Mutating a nanobody against a PBP domain-containing protein

Target, a PBP domain-containing protein from Pseudomonadota: MRAFLTFLTLAILSGMPLAQADELLVIANPNVPVAALSPDELASIYLLKTTSWPSGPGIVPVNREASSHVRNTFTELVLRQPLNALNAYWNQMHFKGKVPPLIQESDQAVLAFVQKVPGAIGYISAGTTPQNVKILARVP

Starting nanobody, numbered sequentially along the chain, as is the target: QVQLQESGGGLVQAGGSLRLSCAASGNISSSNMMGWYRQAPGKEREFVAAITRSGDAFYADSVKGRFTISRDNAKNTVYLQMNSLKPEDTAVYYCASLRGGYWGQGTQVTVSS

Predicted starting complex, target first:
């Protein structure tokens, strides 16, 4: 069955969420000058190893709150490091005076932030409809 | 590089108000995104609020409706108006440049019950 035919039957099957249960959309402000990011590039951004877009605006990464399923999924699939290693890394960054990604505590709040802030990047569940943003990746 | 200097912290009774200021100097872009984080004793530093150059404000859920971030771009100064303060708001408050990743030295806010 072709993917196009599956798309046409979605109205009949009405929003089968099986493939979307843990899927995330990585979204960015429309002014962000890239079309796609790899998982390694995403990790570099969120670990503050890459801080500027190619055309020069600063990257403003947004995390979901630590208790959310969305945050846990992103951490597991993109950062792919044990929790104790990530804790040690962020303790070191704290000593270096680095500012961690800011927090927004719902998909709608992340979407609103990314829509308004040039250079912003965030992630939302695929069940949330993106509007007026670029989609730079799906995770997984 | 950016230098950030916070002021306005102090001791206040629960239900009271304080206004924090953050003066920014150095290589400041008019497009800088500024914000506030806080760290309570024995806890990790947490996000409080952020504001764009154009005045769009964003908040942690725990402070929405009680705190207001604002800025005066001519003075390169960011403010945090804190109303309806609770003992849980007791922390060192840090000004931050979110795009450049710089911190101020912090100002202590203590809310007594």

All structures and outcomes here were computed with a structural model, so they are plausible predictions that no experiment has verified.

1. R99P improved predicted affinity over the starting nanobody. In the binder's CDR3 loop, R99 had rested against target V60 and hydrogen-bonded to the backbone of target P118. Proline gave up that bond but lay against target V60 and P61, and its compact, nonpolar ring may have suited this loop surface while stiffening CDR3. Nearby, binder L98 moved from target L102 to V99, while binder F58 lost contact with target K116 and binder W103 lost its bond to the backbone of target K98. This mutant became the reference, the design on which further mutations were made.

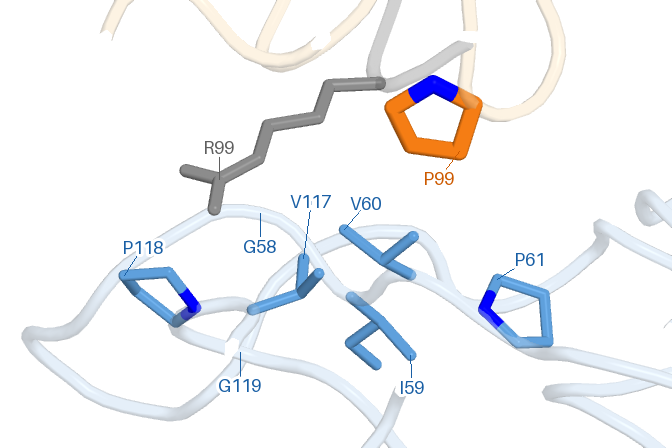
R99P near target V60, P61 and P118, with the old side chain in gray, the new one in orange and target residues in blue. Throughout, dashed lines are the polar contacts of just the one model drawn; the text follows the consensus of the predictions, so the two can differ.

2. A96V/G100W/G101Q, applied to this reference, yielded a binder predicted to be tighter. The two CDR3 glycines had offered little beyond a backbone hydrogen bond from G101 to target V99. Now W100 lay against target T51 and G58 and bonded through its backbone to target K98, while Q101 leaned on K98 and bonded to the backbone of V99. Binder V96 lost the contact alanine had made with target V99. Elsewhere, binder N32 gained a bond to the backbone of target P118, and binder Y37 let go of target P100. The added side-chain surface probably helped, though no single mutation could be credited. All three joined R99P in the new reference.

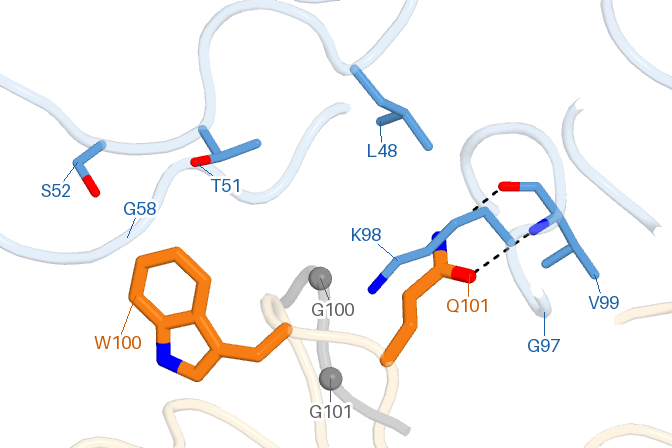
G100W and G101Q near target T51, G58, K98 and V99, with the old binder laid onto the new pose.

3. With M33I/P99R/W100G included, the binder was predicted to fall far short of the reference. In CDR1, M33 had spanned target F113 and V117, whereas the shorter, branched isoleucine reached only F113. Neither R99 nor G100 held a steady contact, so their predecessors' hold on target T51, G58, V60 and K98 was gone. Binder N32 also lost its contact with target V60 and its bonds to the backbone of G58 and P118. Renewed framework contacts with target P100 and H94 apparently did not compensate, and the reference stood.

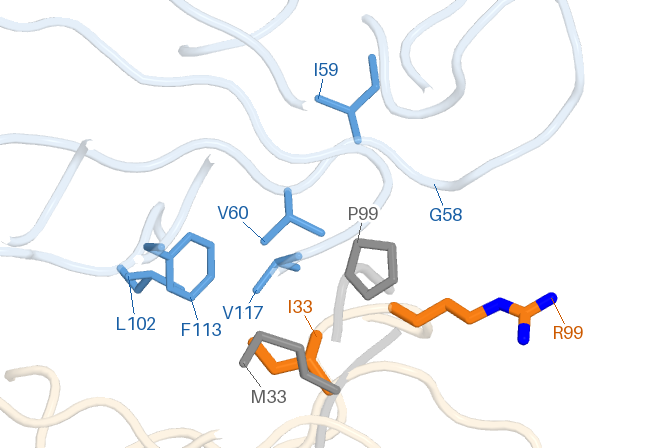
P99R and M33I with target G58, V60, F113 and V117.

4. The F58L/Y59R/P99L mutant was predicted to lose much of its affinity. The model could not place it reliably, leaving no new contacts to read. In the reference, F58 of the binder's CDR2 covered target F113, K116 and V117 at the end of a helix, the backbone of binder Y59 bonded to target Q104, and binder P99 sat on target G58 and V60. Leucine is nonpolar but offers neither a flat aromatic face nor proline's backbone constraint, and either loss might have mattered. The mutations were dropped.

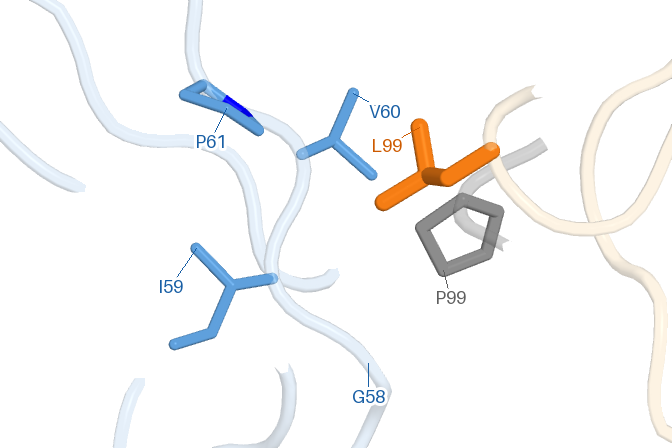
P99L near target G58, V60 and P61, with the mutant laid onto the reference pose.

5. For F58H/Y59T/P99E, the prediction was sharply diminished affinity relative to the reference. This mutant also had no dependable binding pose. Histidine kept a ring at binder position 58, but a smaller, more polar one, and glutamate brought a charge where proline had met the nonpolar target V60. Both were plausible mismatches. The part played by Y59T was harder to judge, since tyrosine had bonded to target Q104 through its backbone. None was kept.

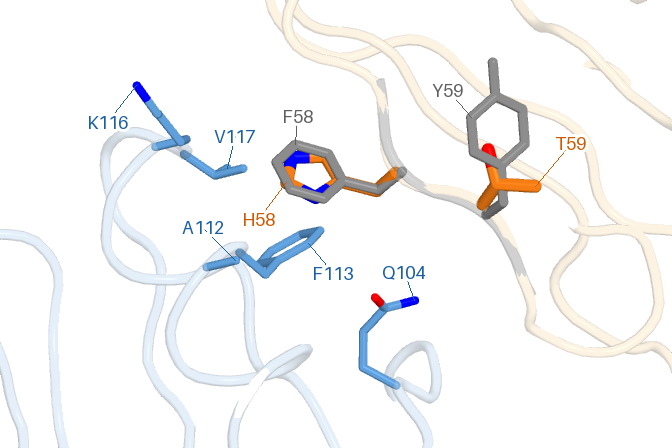
F58H and Y59T near target Q104, F113, K116 and V117, with the mutant laid onto the reference pose.

6. P99R/W100G/Q101G yielded a far looser binder in the model. The pose shifted, and this time R99 did engage, touching target V60 and bonding to the backbone of target G58 and P118. However, G100 had no stable partner, G101 only grazed target G97 and V99, and binder N32 lost its hold on the very residues arginine now occupied. Binder Y37 and R45 gained hydrogen bonds, to target P100 and H94 respectively. New bonds thus seemed a poor substitute for the fit of the reference CDR3, which was retained.

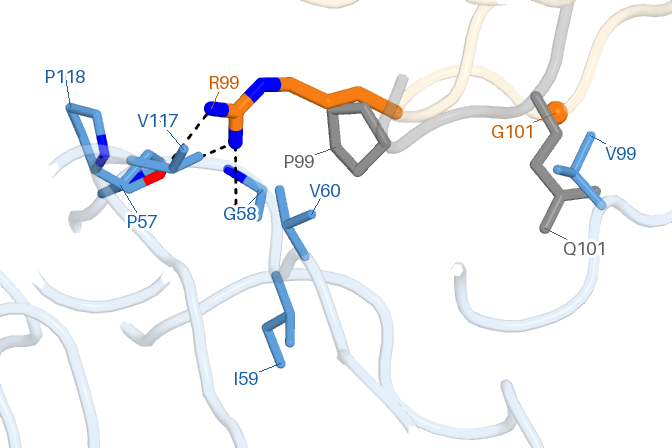
P99R and Q101G with target G58, V60, V99 and P118.

7. With W100Y, the binder was expected to track the reference closely. Like tryptophan, tyrosine lay against target T51 and G58 and kept the backbone bond to target K98. Its hydroxyl also allowed a hydrogen bond to target S52, without a clear net benefit. Either aromatic ring therefore appeared able to cover this patch. The reference kept W100.

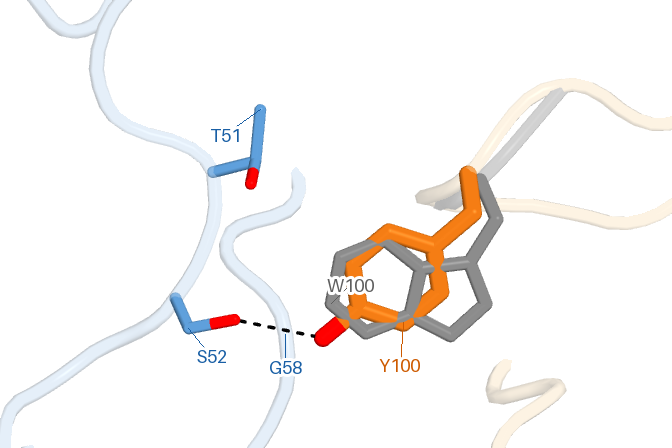
W100Y beside target T51, S52 and G58.

8. The D56K/F58Y/W100Y mutant suffered a large predicted loss of affinity. In CDR2, D56 had lain against target K116, but K56 found no lasting contact, as might be expected of two positive charges. Binder Y58 kept target F113 and V117 but lost K116, and binder Y100 touched and bonded to target G58 while losing T51 and K98. The bond from binder Y59 to target Q104 also disappeared. Because W100Y alone had been tolerated, suspicion fell on the two CDR2 mutations, which this mutant could not separate. It was set aside.

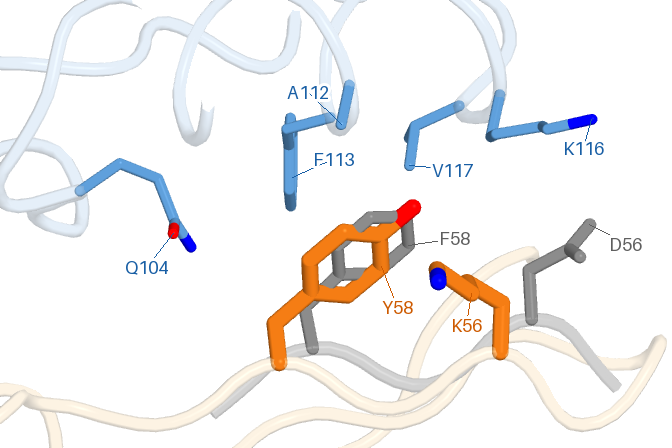
F58Y and D56K near target F113, K116 and V117.

9. For N32G/D56A/F58A, computed affinity dropped far below that of the reference. No trustworthy pose emerged. Each mutation had trimmed away a working side chain: binder N32 had bridged target G58, V60 and P118, D56 had met target K116, and F58 had covered target F113, K116 and V117. Stripping CDR1 and CDR2 together probably left too little to anchor the binder, and the reference was unchanged.

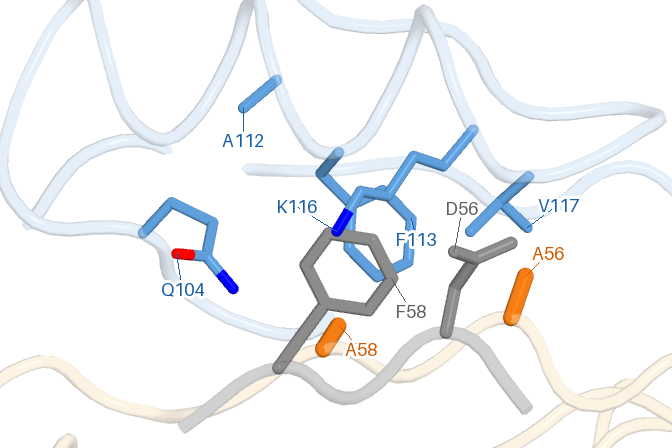
F58A and D56A near target F113, K116 and V117.

10. M33S, applied alone, gave a binder predicted to be much looser. Methionine had stretched across target F113 and V117, whereas the small, polar serine merely brushed V117 and P118. The pose moved, and the neighboring binder N32 lost its contacts with target G58, V60 and P118. This suggested that a long, nonpolar side chain at position 33 both covered the hydrophobic patch and helped seat CDR1. M33 stayed.

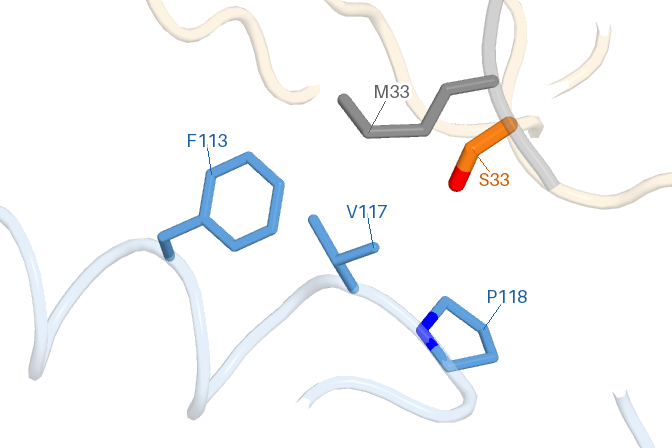
M33S beside target F113, V117 and P118.

11. Carrying L98P, the binder was predicted to underperform the reference by a wide margin. Binder L98 had only skimmed target L102, and proline made no consistent contact, so the direct loss hardly explained the result. The pose changed, however: binder N32 came away from target G58, V60 and P118, while binder Y37 gained bonds to the backbone of target P100 and L102. Proline restricts the backbone and lacks an amide hydrogen, so it may have distorted CDR3 here despite suiting the next position. L98 was kept.

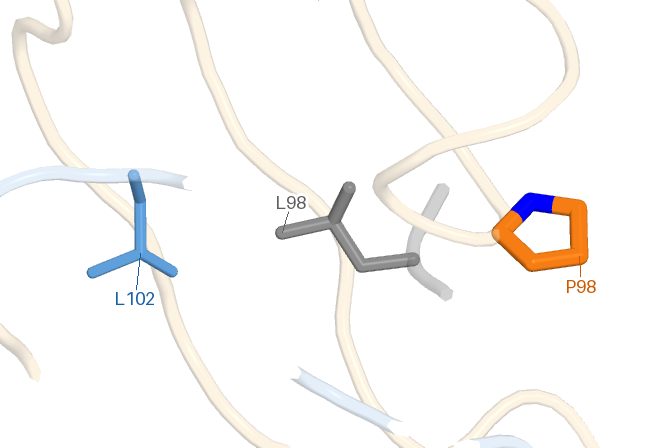
L98P beside target L102.

12. The D56V mutant was predicted to lose a great deal of affinity. Valine still touched target K116, as aspartate had, so the contacts alone did not account for the drop. The likeliest inference was that the binder's negative charge beside this lysine mattered, which also fitted the poor showing of the mutants carrying D56K or D56A. Aspartate remained in the reference.

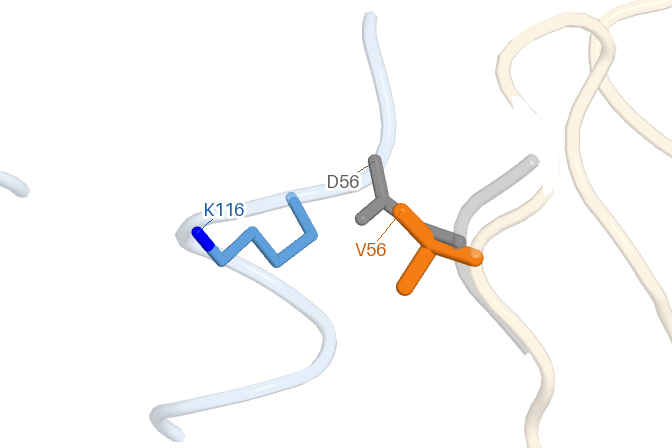
D56V beside target K116.

13. For M33L/F58D/Q101N, predicted affinity was greatly diminished against the reference. The model settled on no convincing pose. F58D put a small, charged group where an aromatic ring had covered target F113 and V117, and M33L shortened the binder's other contact with that pair. Q101N shortened the side chain that had reached target K98. The aspartate looked the harshest change chemically, but its share could not be isolated, and all three were discarded.

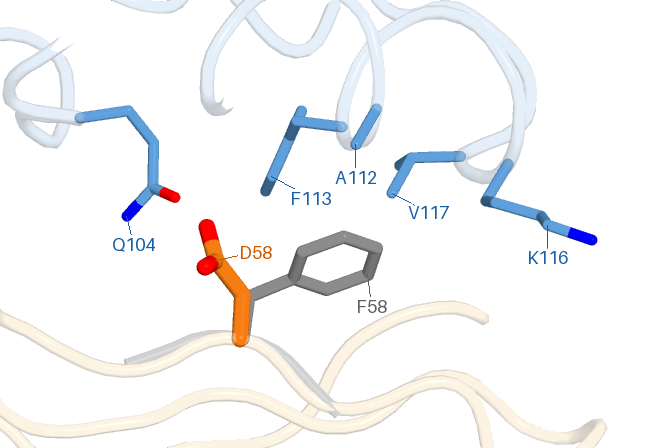
F58D near target F113, K116 and V117, with the mutant laid onto the reference pose.

14. D56N/P99R/Q101G yielded a far weaker predicted binder. Its placement on the target was too uncertain to interpret. Asparagine kept aspartate's shape without its charge, arginine replaced the proline that had sat on target G58 and V60, and glycine removed the side chain that had met target K98. Binder W100 was still present, so it evidently could not hold the interface against these combined changes. The reference stood.

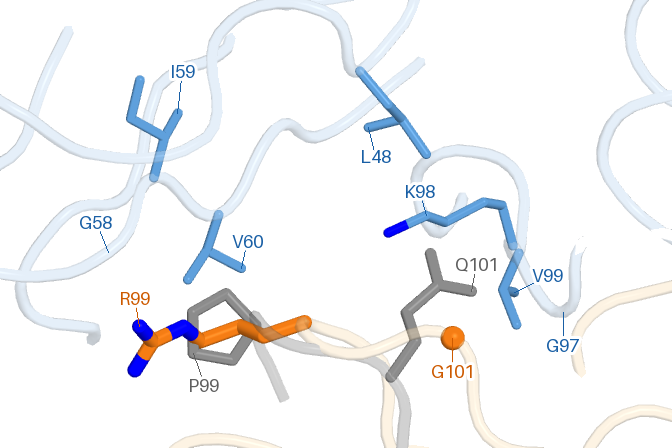
Q101G and P99R with target G58, V60, K98 and V99.

15. With P99A, the binder was expected to trail far behind the reference. Alanine scarcely reached target G58 and lost V60. Binder N32 again lost target G58, V60 and P118, and new contacts from binder Y37 to target P100 and L102 did not make up for it. Being small and nonpolar was apparently not enough at position 99, where proline's ring probably supplied both surface and loop shape. The mutation was not adopted.

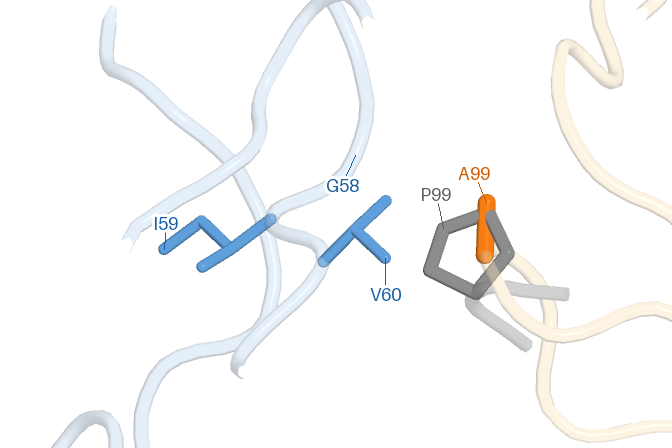
P99A beside target G58, I59 and V60.

The best design was mutant 2, carrying A96V/R99P/G100W/G101Q, with a confidently modelled interface and far better predicted binding than the starting nanobody.

Final sequence: QVQLQESGGGLVQAGGSLRLSCAASGNISSSNMMGWYRQAPGKEREFVAAITRSGDAFYADSVKGRFTISRDNAKNTVYLQMNSLKPEDTAVYYCVSLPWQYWGQGTQVTVSS

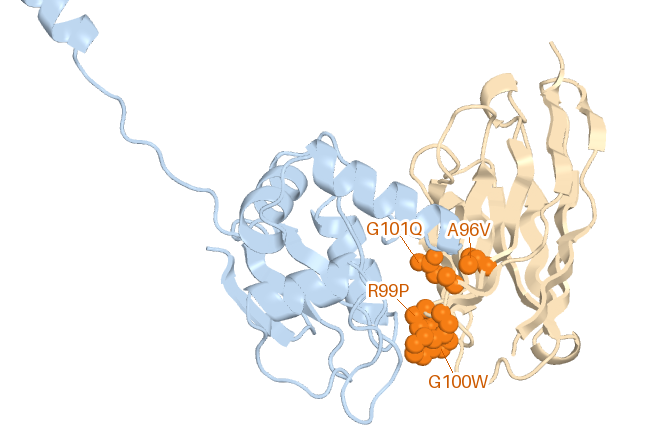
The whole final complex, with the target in pale blue, the binder in pale orange and side chains that differ from the start as orange spheres.

The predictions favored a binder that held the target's loops with a well-shaped CDR3: proline at 99 against target G58 and V60, an aromatic tryptophan or tyrosine at 100 against target T51 and G58, and glutamine at 101 by target K98 and V99, although Q101 and V96 were never tested alone. At target F113, K116 and V117, they favored the long, nonpolar M33, the aromatic F58 and the negatively charged D56, with the evidence for F58 coming only from combined mutations. Binder N32 linked target G58, V60 and P118, and its contacts vanished in several poorly performing mutants, while framework residues Y37, R45, F47 and W103 lined target G97, V99 and L102. The changes to avoid were shrinking M33, removing the charge at 56, replacing P99, putting proline at 98 and stripping CDR3 back to glycines, since extra hydrogen bonds elsewhere never rescued predicted binding.